The target was a DUF2383 domain-containing protein from Bacteroidota, possibly a single domain of it: MKIKSEEILKGLISVFKINEYRIEVYGKLINMVHSPELQPYFKSQVDESETIIKELNPLMGLLENAESPLHFEDAKMNQSQFYFGMARASKNPRTVMVSCQFGDEYLVKMYKKMLEVLEIKALPYLREILIKHLQNLQTSFKKIESTILENIPNLRIN

The starting design was a 92-residue minibinder: MTKEEIIKEAREVIKEIQKRADKYMEKIDWDEFDELVNGLGSEDDFIDFIVVKNKDAVKFLVLLKELKIILKAGSAEAMKIIIEEYKELIKQ

The two are predicted to dock like this:
Amino acid sequence: MKIKSEEILKGLISVFKINEYRIEVYGKLINMVHSPELQPYFKSQVDESETIIKELNPLMGLLENAESPLHFEDAKMNQSQFYFGMARASKNPRTVMVSCQFGDEYLVKMYKKMLEVLEIKALPYLREILIKHLQNLQTSFKKIESTILENIPNLRIN
Amino acid sequence: MTKEEIIKEAREVIKEIQKRADKYMEKIDWDEFDELVNGLGSEDDFIDFIVVKNKDAVKFLVLLKELKIILKAGSAEAMKIIIEEYKELIKQ
């Protein structure tokens, strides 16, 4: 099955926007949650999203020719954006942290779907960017999951 | 109550929260959400969409994720706290 360039552009817009949200909400967590174990994690997530936005920026020029709103028609995409929306809208550190976990789980699913449909010969640079971020998200998520679990009760108290 | 009894109740409560969350997620106006994400409304409109129009979806999704995470950790005390928070929420 061939991938239409319009579908890839819709995915890029969504990935770009989600990473902008990630910078905002992990930045909030740096200021809200003073855990020595979680601080390096929050900072690394900001840095990774800043990096992918910088790497995607040259490809976003393809969107300048789009005349209509573009969105990826995948329920997992909408859920990721909604969860990061929950994190953006909240002043409760527990809600922000939990919502980021949901958002990242669905972001991983979205990257996997994009990589399944992406034809490597057409956009090998994009494919490399998505693979790197997917691997980093999965590695970071596995390493921090237990620390997050131990900290949720403390956030309730605060 | 034994730890095993608390874990059993947590699994049942997860099923209940999942059903309620799915019901509220189905009611979300995804067309309006998409417009707000694409900048067709103010930031205040976006915030109100999440925390006012869809507050019940938000509350149940947070409880669902917390209970799933705490169940993996095996903390019976934390499970009891989240289960009680759920029970208080459904009384409203």

The site was largely helical. Target F82, G85, M86 and A89 formed a nonpolar stretch, adjoining V98 and F102, with L149 and I152 farther along and the charged R88, R94, E105, E145 and R156 around them. The binder met this surface mainly with its third helix. All structures and binding outcomes here were computed, and none was measured experimentally. Substitutions always refer to the binder.

Trial 1, E43K/V58P/K72E, was predicted to be severely damaging. E43 had formed a salt bridge with target R88, and K72 another with target E145, so both reversals put like charges together. Proline at 58, where valine had rested on target M86, could also have distorted the third helix. No reliable binding mode emerged, and the causes could not be separated.

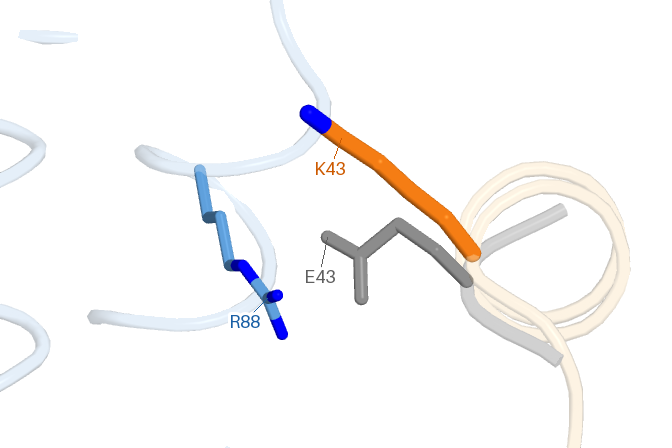
E43K is shown with target R88, the old side chain in gray, the new in orange and the target in blue. Dashes in these pictures mark polar contacts in a single prediction; a bond that most other predictions lack is treated as absent in the text.

In trial 2, N38K/L61I/E66D, the predicted effect was strongly negative. N38 had made no lasting contact, whereas L61 had lain against target Y83 and M86, and E66 had paired with target R94 beside V98. Isoleucine branches nearer the backbone and aspartate has less reach, so either might have spoiled the fit, but the complex was too uncertain to tell.

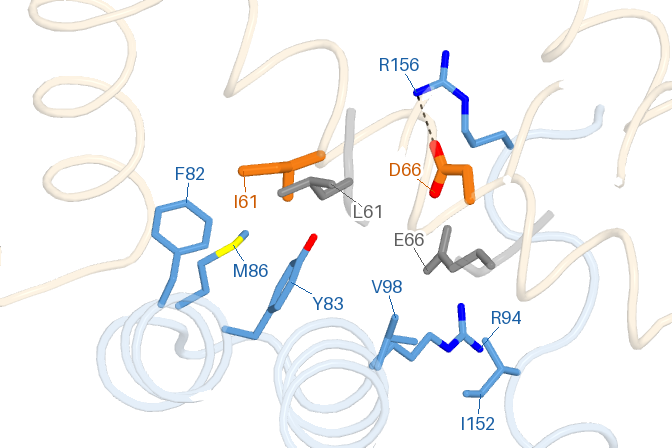
L61I and E66D are shown with target Y83, M86, R94 and V98.

Trial 3, I50L/I69R/A73M, gave what was expected to be a far weaker binder, with no dependable placement. I50 had covered target F82, G85, M86 and A89, and I69 had met target L149 and I152, while A73 only grazed L149. Reshaping the first contact, charging the second or crowding the third could each have been responsible.

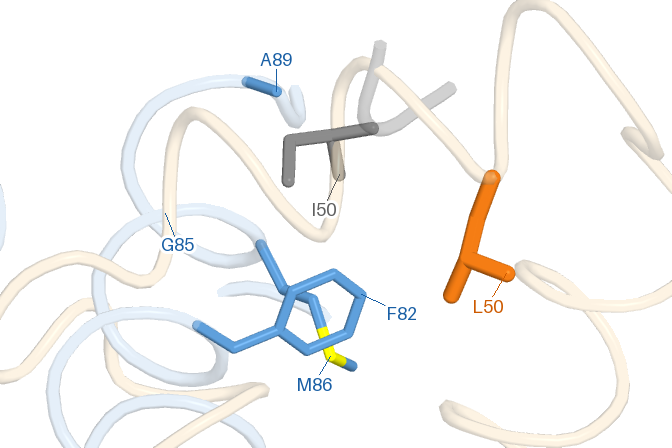
I50L, superimposed on the earlier design's pose, is shown with target F82, G85, M86 and A89.

E66R alone, in trial 4, was predicted to be highly damaging and left the binding mode unresolved. It replaced the acidic partner of target R94 with another positive charge, presumably turning attraction into repulsion.

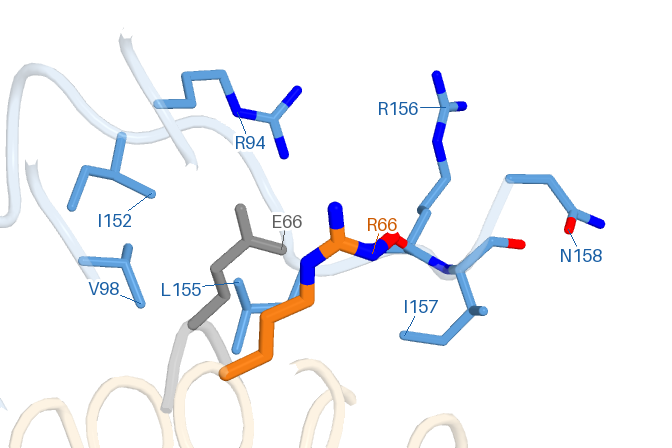
E66R is shown with target R94, V98, I152 and R156.

The predicted effect of trial 5, I47N/F49Y/E66A, was sharply negative, and no credible complex formed. Asparagine made the contact with target A89 polar, tyrosine added a hydroxyl to a ring that had skimmed target F82, and alanine removed the charge facing target R94. That last loss was a plausible cause, though not isolated.

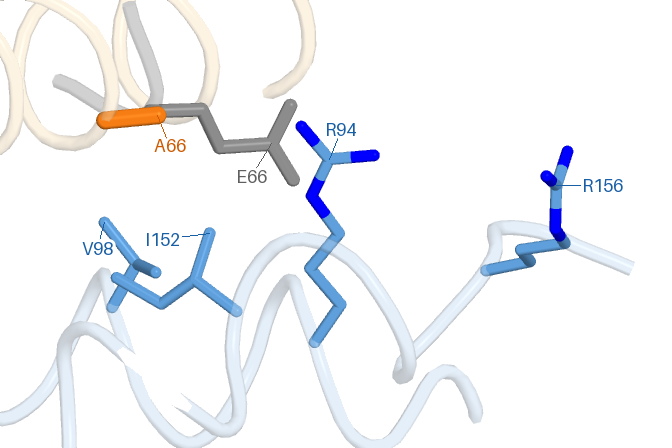
E66A is shown with target R94, V98, I152 and R156.

Trial 6, F33H, was predicted to be advantageous and became the current lead. Phenylalanine had lain against target Q81 and F82. Histidine kept both contacts, reached target N78 and hydrogen-bonded to the backbone of F82. A ring able to both pack and bond apparently suited this partly polar edge. Elsewhere, binder V37 gained contact with target Y21, and binder E43 no longer sat near the like charge of target E24.

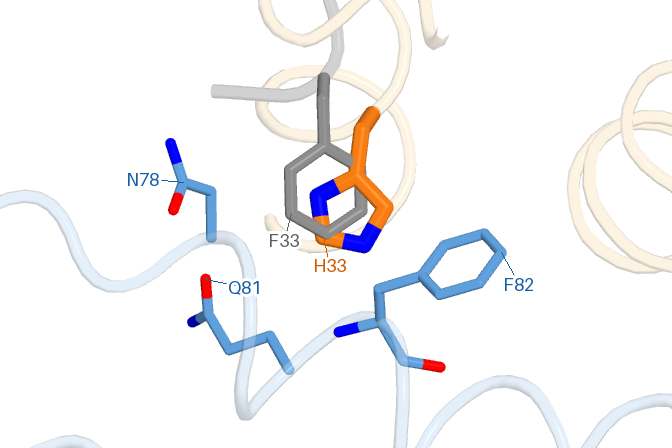
F33H is shown with target N78, Q81 and F82.

Trial 7, I47T/V62I/K65R, yielded what was expected to be a stronger binder, and it replaced the current lead. The larger isoleucine at 62 retained target T95 and V98 and exchanged R94 for M86. Arginine at 65 preserved lysine's salt bridge to target E105 and its packing on V98 and F102, while adding a hydrogen bond to Q101. T47 and binder V51 both had less contact with target A89. The additions at 62 and 65 offered likely explanations, but neither was tested alone.

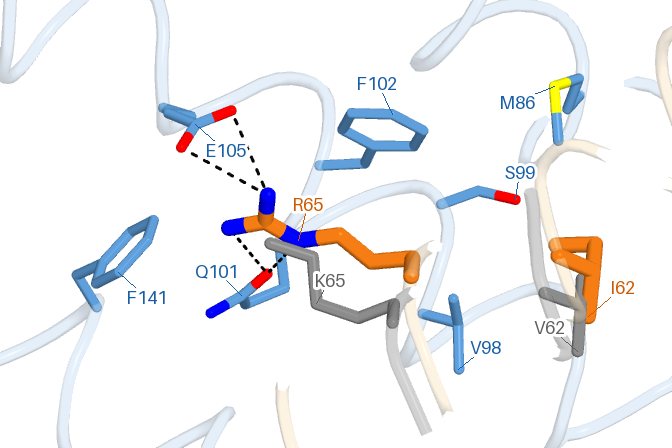
K65R and V62I are shown with target M86, V98, Q101, F102 and E105.

For E66F, in trial 8, the predicted effect was heavily negative, with no trustworthy pose. In the current lead, E66 bridged target R94 and R156. An aromatic ring might have packed against target V98 but could not replace those salt bridges. Together with the earlier variants, this suggested a need for both the charge and the length of glutamate.

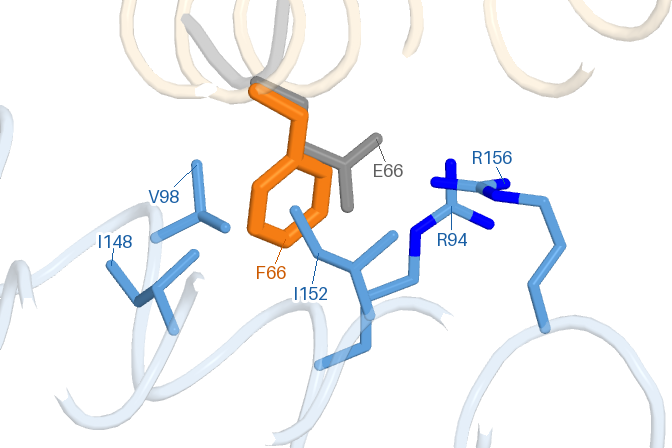
E66F, overlaid on the earlier design's pose, is shown with target R94, V98 and R156.

D34N, in trial 9, was predicted to be tolerated, without appreciable gain, and was not kept. Aspartate had made no persistent contact, and the neutral amide merely brushed target N78 and Q81.

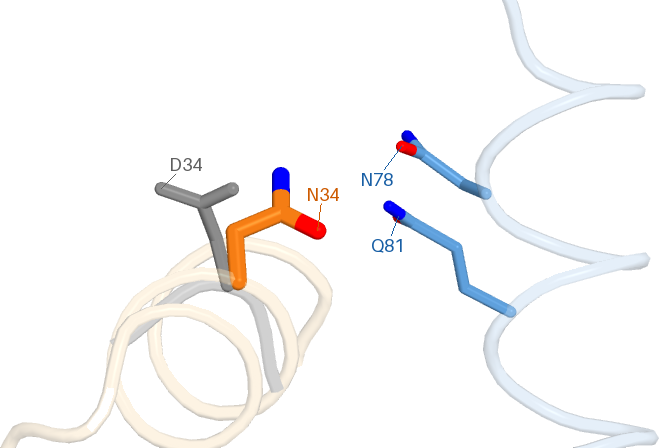
D34N is shown with target N78 and Q81.

Trial 10, Y24E/V51Q/I82V, was expected to bind much more weakly and could not be placed with confidence. Binder V51 had only grazed target A89, and binder I82 had leaned on target R156. Y24 had no stable target contact, although exchanging its ring for a charge might have disturbed the binder's own fold.

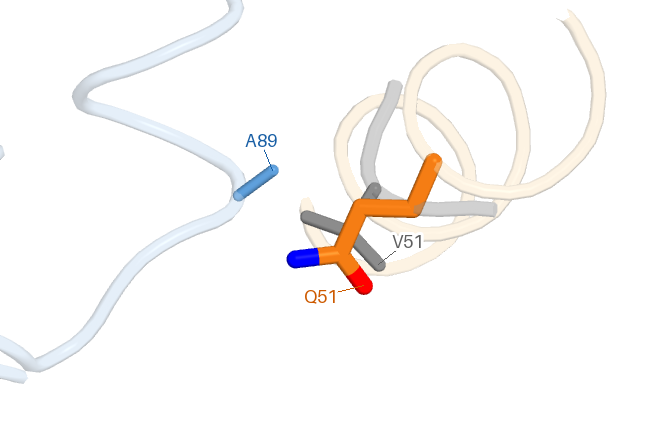
V51Q, set onto the earlier design's pose, is shown with target A89.

In trial 11, D34N/V51Q/I70A, the predicted effect was positive, and all three substitutions entered the current lead. Q51 packed against target A89 and hydrogen-bonded to its backbone, while N34 again brushed target N78 and Q81. Alanine at 70 gave up isoleucine's contact with target I152, which binder A78 now met, perhaps because the smaller residue let the helices settle differently. Binder F46 also reached target A89. Since D34N alone had been neutral, the gain probably involved 51 or 70, and the loss in trial 10 probably involved Y24E or I82V.

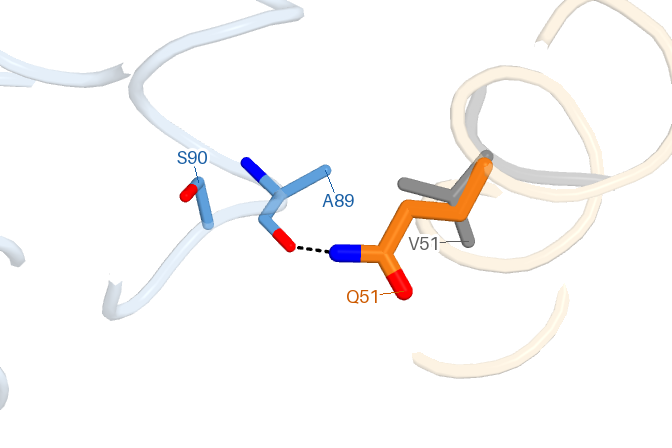
V51Q is shown with target A89 and S90.

Trial 12, Q51S, was predicted to be tolerated, leaving the current lead unchanged. Serine lost the hydrogen bond and most of the contact with target A89 at no evident cost, so that bond was unlikely to explain the preceding gain by itself.

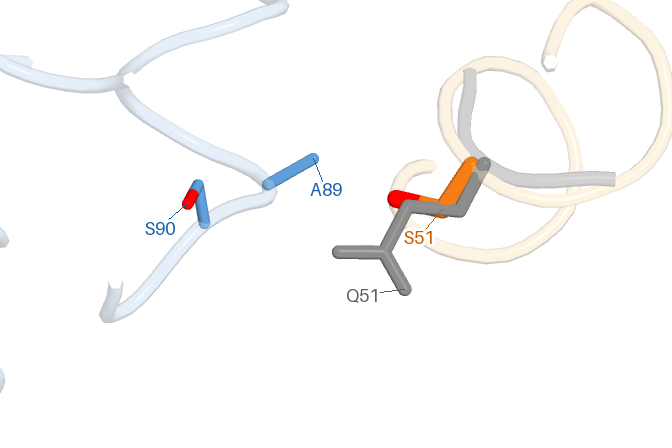
Q51S is shown with target A89 and S90.

Trial 13, F46Q/I62F/I82K, was predicted to be very damaging, and its binding mode remained undefined. Glutamine removed the ring covering target G85, R88 and A89. Phenylalanine added bulk where I62 had fitted among target M86, T95 and V98, and lysine put a charge where binder I82 had met target I152. Any of these could have disrupted packing.

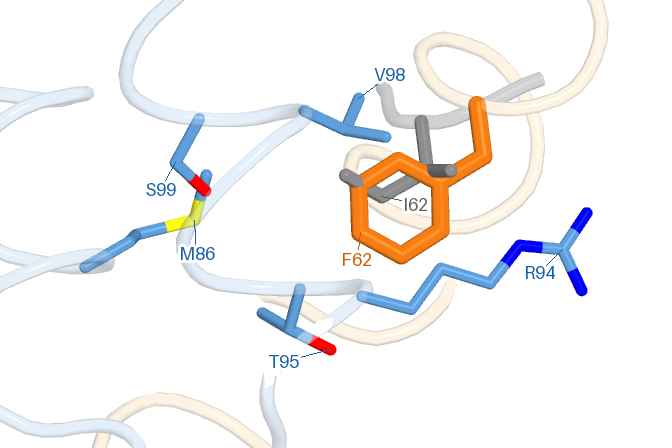
I62F is shown with target M86, T95 and V98.

Trial 14, F46I/I50V/N54G, produced what was expected to be a weaker binder. I46 lost the ring's contacts with target G85, R88 and A89, V50 no longer reached A89, and G54 scarcely met target F82, on which asparagine had rested. Binder R65 also lost its bond to target Q101. A new hydrogen bond from binder N34 to target N78 evidently did not offset the thinner packing, though no single substitution could be blamed.

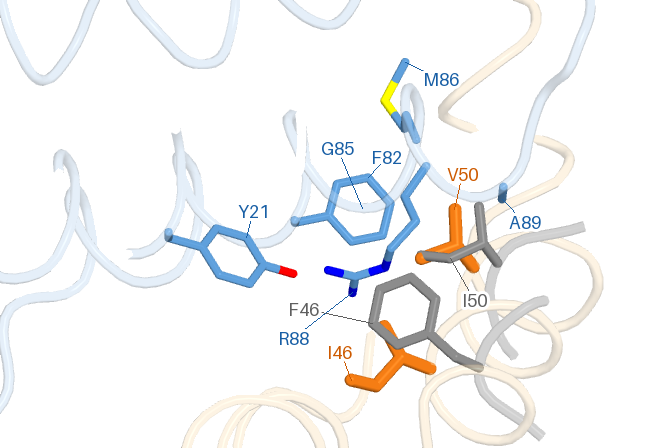
I50V and F46I are shown with target F82, G85, R88 and A89.

The predicted effect of trial 15, N34Q, was neutral, and it was not adopted. The longer amide hydrogen-bonded to target N78 and Q81, which asparagine had hardly reached, while binder F46 lost target A89. Such peripheral bonds may gain little over bonds to water.

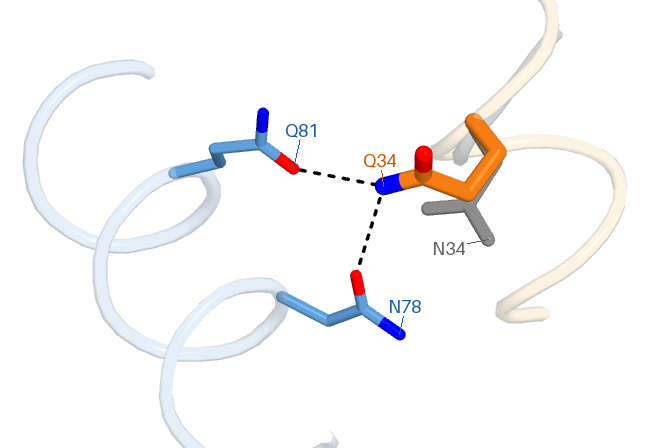
N34Q is shown with target N78 and Q81.

V58F, in trial 16, was predicted to be damaging. Valine had sat against target F82 and M86. The ring kept M86 but traded F82 for T95, and binder F46 lost target A89, suggesting that the extra bulk shifted a close fit.

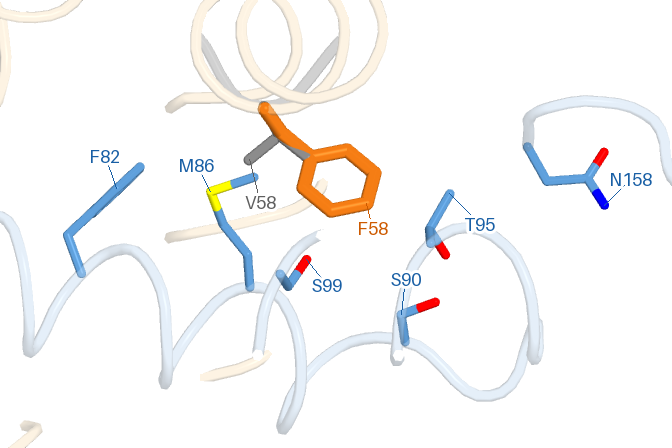
V58F is shown with target F82, M86 and T95.

The best design came from trial 11 and carried F33H/D34N/I47T/V51Q/V62I/K65R/I70A. Its interface was confidently modelled, and it was expected to be a far stronger binder than the starting design: MTKEEIIKEAREVIKEIQKRADKYMEKIDWDEHNELVNGLGSEDDFTDFIQVKNKDAVKFLILLRELKIALKAGSAEAMKIIIEEYKELIKQ

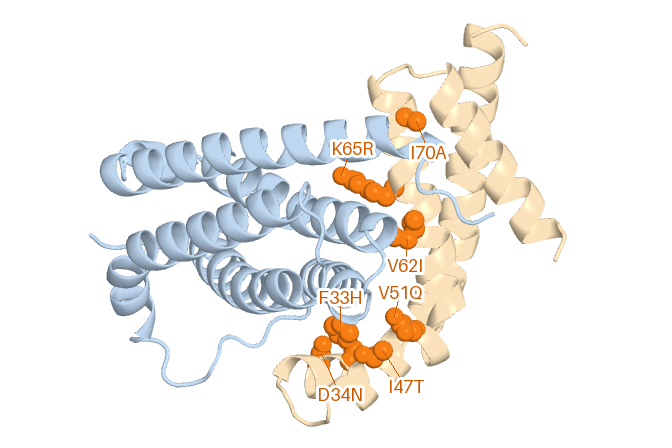
The final complex is shown with the target in pale blue, the binder in pale orange and the side chains that differ from the start as orange spheres.

The predictions favored close nonpolar coverage of target F82, G85, M86, A89 and V98, supplied by an aromatic ring at binder position 46, a compact valine at 58 and aliphatic side chains at 50, 61 and 62. At the edges they favored histidine at 33, bonded to the backbone of target F82, and glutamate at 66, facing target R94 and R156. The best design also paired binder E43 with target K28 and R88, binder R65 with target E105 and Q101, and binder K72 with target E145, although these were never tested singly. Positions 34 and 51 accepted different polar residues, and extra hydrogen bonds there brought no clear predicted benefit. The clearest things to avoid were replacing E66 and putting a bulky ring at 58. Combined substitutions also argued against reversing paired charges, placing proline in the third helix and shrinking the side chains over the nonpolar stretch.